Substitutions in a nanobody designed against an XRE family regulator

The target is an XRE family transcriptional regulator from Gammaproteobacteria, possibly a single domain of the protein. Its site combines loops and helices, with acidic side chains around a proline-rich stretch.

Target sequence: MEFGDHIRRLRQKRYRVNRRYSIKRVAERIGLDPTDLDRIERNDMPPPEEEVIARLARDLGEDLDVLLALAGEMASDVRQTITRRPILFSELIRGLGDLPDKKLTLLVRKVRNSSV

Starting nanobody: EVQLVESGGGLVQPGGSLRLSCAASGFPISDYGMSWVRQAPGKGLEWVSYITKSGFSKNYADSVKGRFTISRDNSKNTLYLQMNSLRAEDTASYYCARMPSGSAGFDVWGQGTLVTVSS

Here is the predicted structure of the unmutated complex.
């Protein structure tokens, strides 16, 4: 799924029930030219800078890490965590890579709720 | 003065390769997202490739994925586009462009370098 396709889908879903989610109104709230947002949604421009992606995530009610991943980015705090211990995190991520979403969700909850 | 200057364009046969360079002056390219954009004769601008400010991510238009590679050398303040498996449809003027800090779109453009793919 491309970044622009995801943004367009999210915005259009909201627009169906709330006219404040036109391209013009969203662009104004997040500080972009409406033409730039339209081109981003059509994949005719690259994803915007991280600060703009963060504003889009808040405005459209999407998880920032999801939008950053679609833009081919990762939050800098996550990157720094991984790069401080690259062998351990590479082994962990490769070991987890084929797990079903249900098992991954359980592991995330266990990590949040205890010191593993 | 903020400036971008492209080089490396020329005539190449289909299936060939070229490497474009974009020398930046007046600002460090490591502080900005940088892009390649092309314009075929008589056509509008088409975004080609982008490297984020962090350098972590590189993005490509579907038309060039797997054939083109964007990169940069911060010590030389230079952006590159490696173009492989060139096709006639890649014939265009190629521009490098800078994304404004904290925004989207492009605020600084080079003059362009012409790539012609013809047998």
């Amino acid at each position: 799924m491309e970044f622009g396709d995801h943004i367009r889908r999210l915005r259009q879903k909201r627009y169906r029930v709330n006219r404040r989610y036109s391209i013009k109104r969203v662009a104004e709230r997040i500080g972009l030219d409406p033409t730039d947002l339209d081109r981003i949604e059509r994949n005719d421009m690259p994803p915007p800078e991280e600060e703009v992606i963060a504003r889009l995530a808040r405005d459209l009610g999407e998880d920032l890490d999801v939008l950053l991943a679609l833009a081919g980015e990762m939050a800098s705090d996550v990157r720094q965590t991984i790069t401080r211990r690259p062998i351990l995190f590479s082994e962990l991520i490769r070991g987890l890579g084929d797990l079903p979403d249900k098992k991954l969700t359980l592991l995330v909850r266990k990590v949040r709720n205890s010191s593993v | 003065e903020v400036q971008l200057v492209e080089s490396g364009g020329g005539l190449v046969q289909p299936g060939g390769s070229l490497r474009l360079s974009c020398a930046a002056s007046g600002f460090p390219i490591s502080d900005y997202g940088m892009s390649w954009v092309r314009q075929a004769p008589g056509k509008g601008l088409e975004w080609v490739s982008y490297i984020t400010k962090s350098g972590f991510s590189k993005n490509y238009a579907d038309s060039v994925k797997g054939r083109f590679t964007i990169s940069r050398d911060n010590s030389k303040n230079t952006l590159y586009l490696q173009m492989n498996s060139l096709r006639a449809e890649d014939t265009a003027s190629y521009y490098c462009a800078r994304m404004p800090s904290g925004s989207a779109g492009f605020d600084v453009w080079g003059q362009g370098t012409l790539v012609t793919v013809s047998s």

Numbering is sequential along each chain, and substitutions are always in the nanobody. All structures and outcomes here come from computational prediction, with nothing measured at the bench.

At the outset, the nanobody's W47, Y50 and F106 rest against target P46. CDR2 lies along target A71 to E73, and CDR3 reaches target L32, P48 and E49. This design is the first running best, the one each variant is built from and compared with.

The first variant changes T to S at position 52 and G to W at position 105, and predicted binding is weaker. T52 in CDR2 touches and hydrogen-bonds to target E73, while G105 in CDR3 grazes target D36 and M45. Serine gives up a methyl group and tryptophan adds considerable bulk, but the variant has no reliable placement to show which matters.

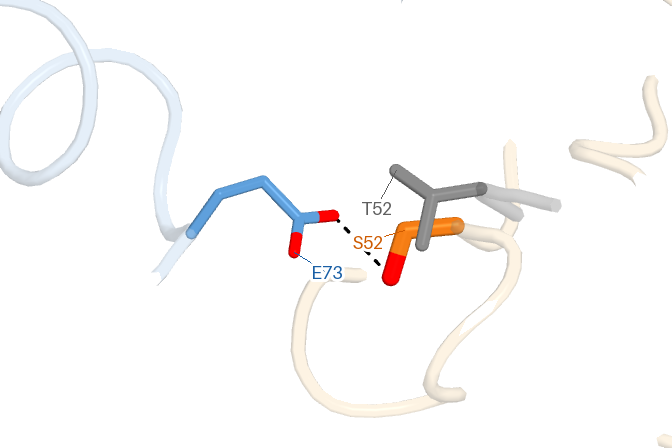
T to S at position 52 near target E73, with the old side chain gray, the new one orange and target residues blue. The close-ups each come from a single predicted structure, whose polar contacts are dashed; the description keeps to bonds found in a majority of the models.

Changing F to L at position 56 and F to I at position 106 is expected to reduce affinity. F56 in CDR2 covers target E73, M74 and R79, and F106 in CDR3 meets target P46. Both replacements remain hydrophobic, so the flat rings may be what is missed, although the new pose is uncertain.

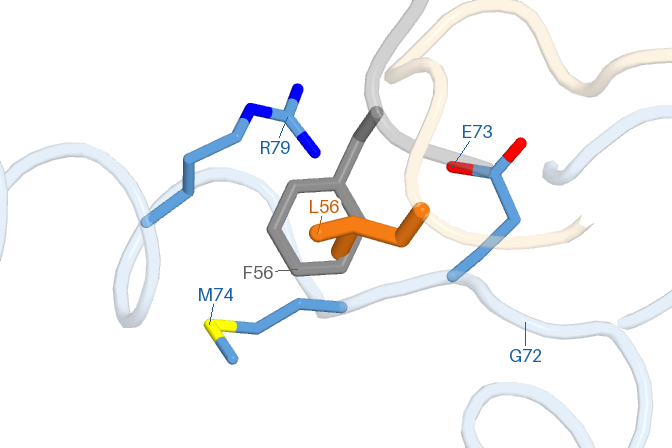
F to L at position 56, with target E73, M74 and R79.

With S to R at position 54 and F to Y at position 106, predicted binding weakens. S54 in CDR2 sits at the fringe of target E73 and R79, where arginine could meet both attraction and repulsion. Tyrosine keeps the ring that faces target P46 but adds a hydroxyl to accommodate. No dependable pose emerges.

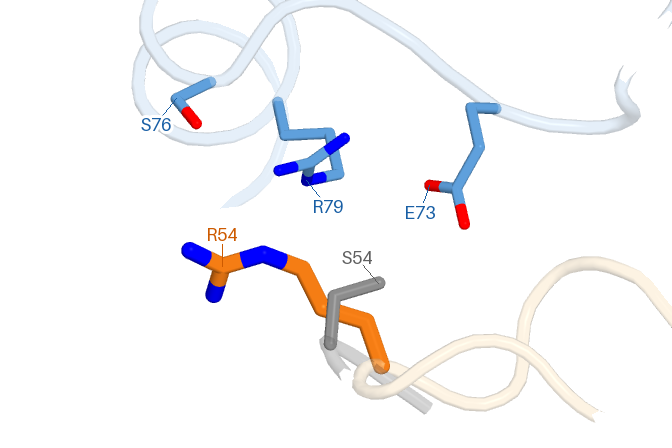
S to R at position 54, with target E73, S76 and R79.

Next come S to M at position 57 and A to P at position 104, which are expected to lower affinity. S57 in CDR2 hydrogen-bonds to the backbone of target A71 and G72, and A104 in CDR3 nestles against target L32 and P48. Methionine may crowd that backbone, or proline may distort CDR3; the complex is too uncertain to tell.

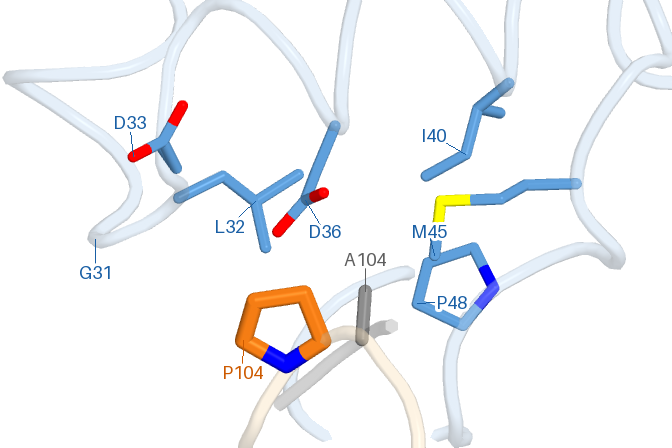
A to P at position 104, with target L32, D36 and P48.

Predicted binding is weaker for S to K at position 57 with F to V at position 106. Again a long side chain replaces the serine beside target G72 and E73, and the ring against target P46 goes. The prediction settles on no clear arrangement.

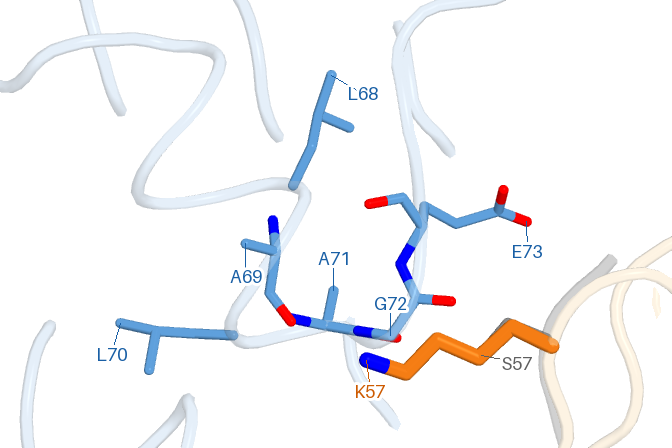
S to K at position 57, overlaid on the earlier design's pose, with target A71, G72 and E73.

Pairing Y to N at position 50 with F to K at position 56 is expected to reduce affinity. These CDR2 substitutions remove the rings that meet target P46 and E73, respectively. Lysine could complement the glutamate, but would also approach target R79. Its actual contacts cannot be read with confidence.

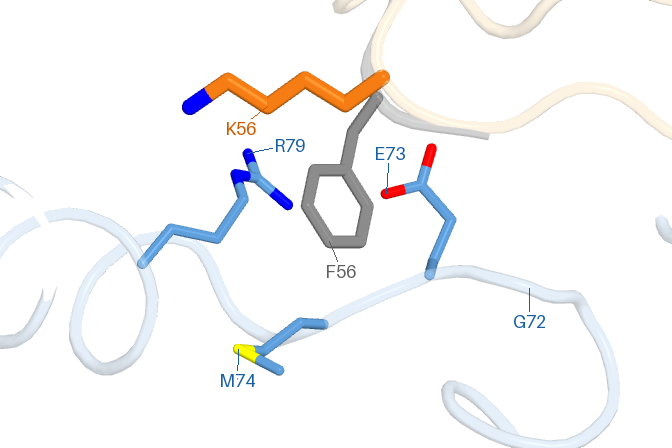
F to K at position 56, overlaid on the earlier design's pose, with target E73, M74 and R79.

For Y to L at position 50 and S to A at position 54, predicted binding is weaker. S54 has only marginal contact with target E73 and R79, so losing the tyrosine against target P46 is the likelier cause. That remains an inference, without a trustworthy pose.

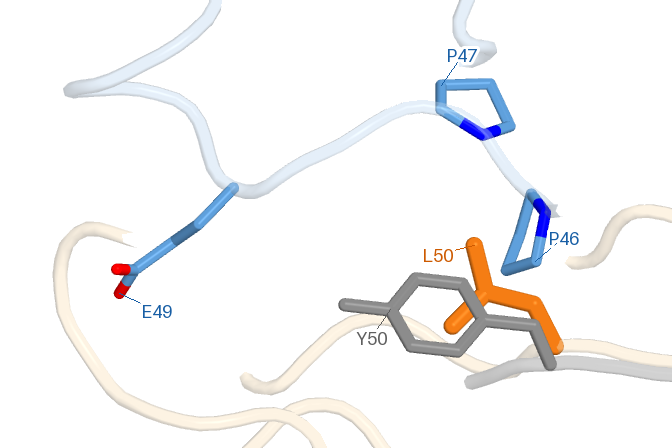
Y to L at position 50, with target P46, P47 and E49.

Changing S to A at position 57 and S to R at position 101 is expected to enhance affinity. A57 still fits against target G72 and E73, though serine's hydrogen bonds disappear, as does the one from the nanobody's N59 to target A71. In CDR3, S101 has no consistent contact, and R101 only brushes target E49. Its charge may suit this acidic surface, but the contacts do not clearly explain the gain. Both substitutions enter the running best.

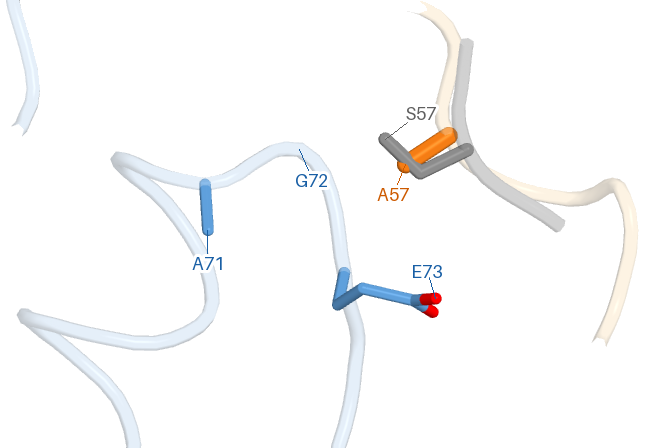
S to A at position 57, with target A71, G72 and E73.

With M to R at position 99 and S to L at position 103, both in CDR3, predicted binding is much stronger. M99 lies against target P46, P48 and E49; R99 keeps the P48 contact and hydrogen-bonds to the backbone of target P46 and P47. Proline has no backbone hydrogen to donate, but its carbonyl can accept one from arginine. L103 loses serine's backbone bond to target E49 and lightly touches target G31, L32 and V52.

Elsewhere, the nanobody's W47 gains a hydrogen bond to the target N43 backbone and Y50 gains one to target E49, while K53 loses its salt bridge to that glutamate. The benefit may lie in this wider rearrangement. The pair is carried forward.

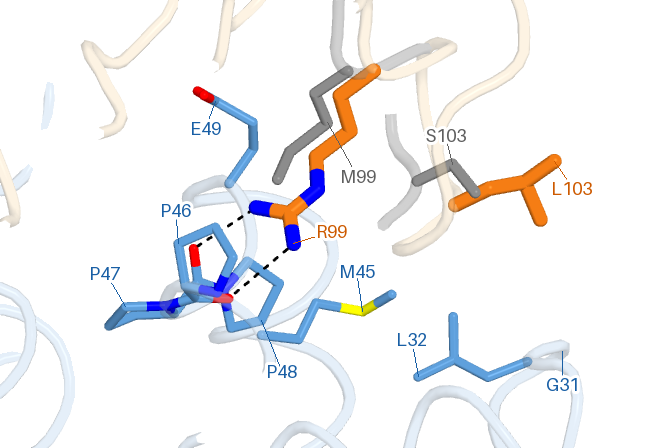
M to R at position 99 and S to L at position 103, with target G31, L32 and P46 to E49.

Combining T to L at position 52 with G to A at position 105 is expected to reduce affinity sharply. In the running best, T52 touches target E49 and hydrogen-bonds to target E73, and the G105 backbone bonds to target D36. Neither new side chain offers these acids a polar partner, but with no secure pose the cause stays open.

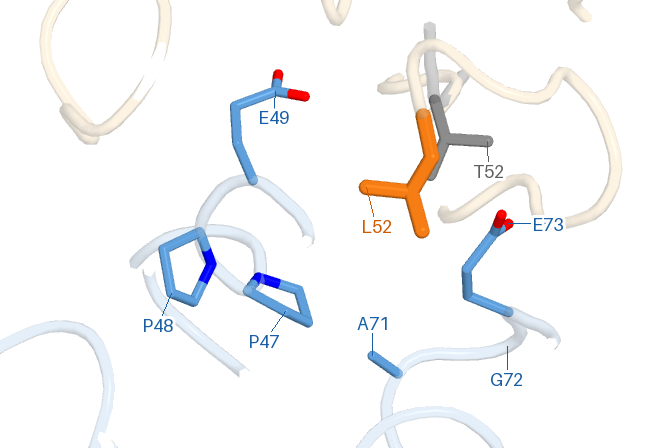
T to L at position 52, with target E49 and E73.

Predicted binding is far weaker after R to Q at position 99 and R to Y at position 101. Shorter, neutral glutamine may fail to reproduce arginine's bonds to target P46 and P47, and tyrosine removes a positive charge near target E51. No convincing complex is predicted.

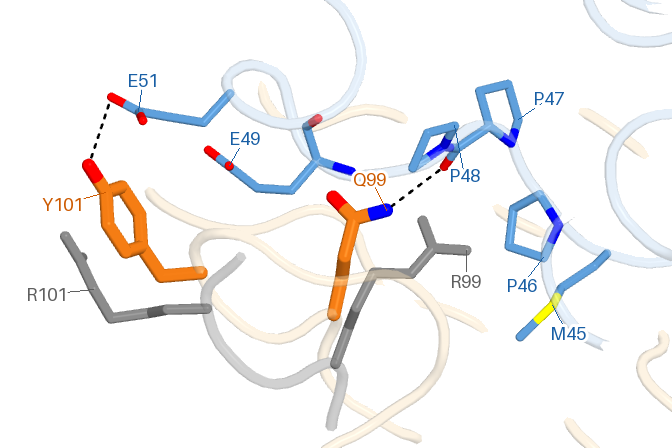
R to Q at position 99 and R to Y at position 101, with target P46, P47, E49 and E51.

G to K at position 33 and A to K at position 104 are together expected to cut affinity greatly. G33 in CDR1 just reaches target E49, and A104 sits against hydrophobic target L32. Lysines add positive charge but may not fit either space, and the nanobody's placement becomes unreliable.

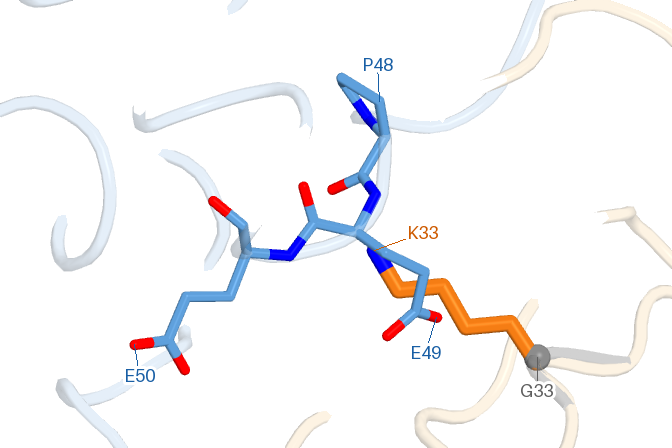
G to K at position 33, overlaid on the earlier design's pose, with target P48, E49 and E50.

The variant with T to M at position 52 and G to R at position 105 has stronger predicted binding. M52 gives up threonine's hydrogen bond and lies against both target E49 and E73, perhaps because an unbranched chain can bend between them. R105 replaces glycine's backbone bond with salt bridges to target D33 and D36, a natural charge match. The nanobody's F56 loses touch with target M74 and R79. This becomes the running best, with credit belonging to the pair.

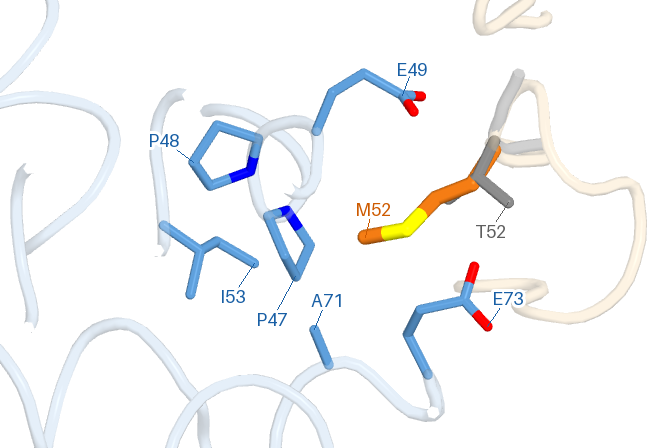
T to M at position 52, with target P48, E49 and E73.

Changing M to S at position 52 and L to S at position 103 makes predicted binding much weaker. S52 hydrogen-bonds to target E73 but loses methionine's packing, and S103 makes no lasting contact. The nanobody's W47 also loses its hold on target N43 and D44. The new hydrogen bond appears unable to offset these losses.

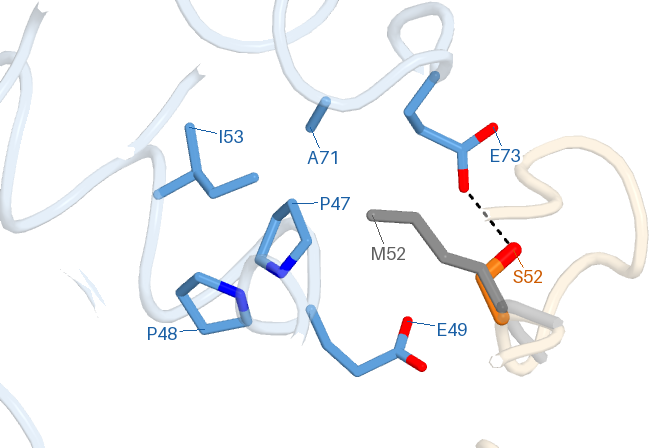
M to S at position 52, with target P48, E49 and E73.

A large drop in affinity is expected from Y to I at position 50 with F to D at position 106. Both rings against target P46 go, along with the tyrosine hydroxyl that bonds to target E49. Aspartate also brings negative charge toward an acidic site. The resulting pose is unresolved.

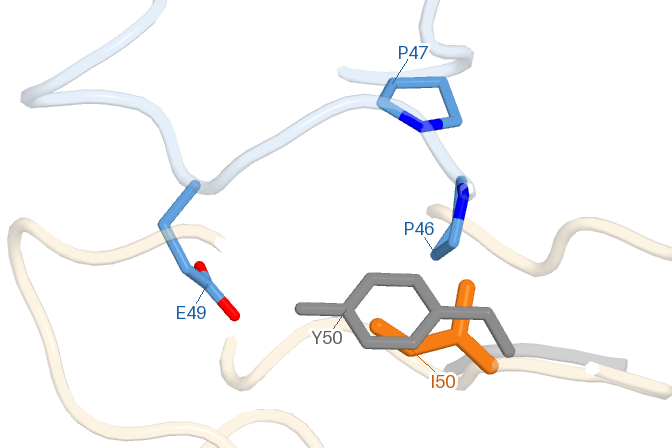
Y to I at position 50, with target P46, P47 and E49.

With G to T at position 102 and R to Y at position 105, predicted binding is far weaker. The G102 backbone in CDR3 hydrogen-bonds to target E51 and R55, whereas T102 keeps only the R55 bond. Y105 merely skims target D36 and M45, and the salt bridges vanish. Either loss could contribute.

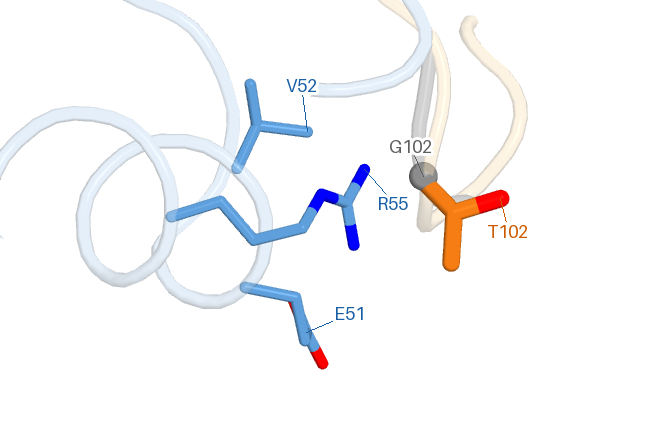
G to T at position 102, with target E51, V52 and R55.

Y to E at position 50 with L to I at position 103 is expected to reduce affinity greatly. Glutamate removes the ring from target P46 and could repel target E49. Isoleucine is a subtler change beside target L32 and V52, though its branching may constrain the loop. No firm pose separates the effects.

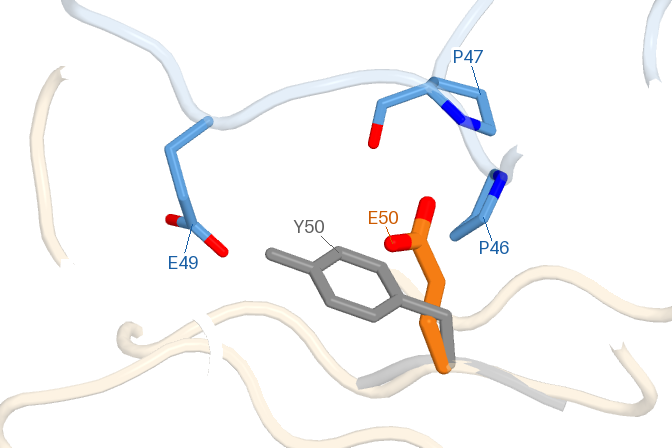
Y to E at position 50, overlaid on the earlier design's pose, with target P46, P47 and E49.

The overall best carries M52, A57, R99, R101, L103 and R105. Its interface is modelled with confidence, and its predicted binding is much stronger than the starting design's.

Final nanobody: EVQLVESGGGLVQPGGSLRLSCAASGFPISDYGMSWVRQAPGKGLEWVSYIMKSGFAKNYADSVKGRFTISRDNSKNTLYLQMNSLRAEDTASYYCARRPRGLARFDVWGQGTLVTVSS

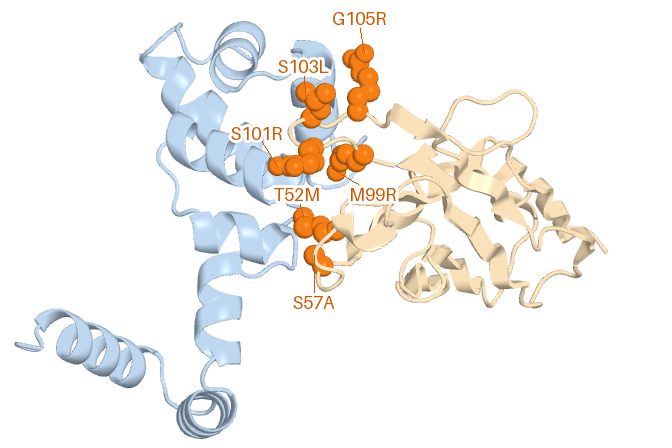
The whole final complex, with the target pale blue, the nanobody pale orange and side chains that differ from the start as orange spheres.

Since substitutions come in pairs, preferences at single positions are inferences. The predictions favor aromatic W47, Y50 and F106 around target P46, with the Y50 hydroxyl reaching target E49. They favor arginine at position 99 for the target's proline carbonyls and at position 105 for target D33 and D36. In CDR2, they favor flexible methionine at position 52 between target E49 and E73, phenylalanine at 56 against target E73, and a small residue at 57 beside target G72. In CDR3, they favor keeping G102, L103 and a compact A104. They disfavor replacing the rings at positions 50, 56 and 106, adding acids near the target's prolines, and putting long side chains at positions 33, 57 or 104, even positively charged ones.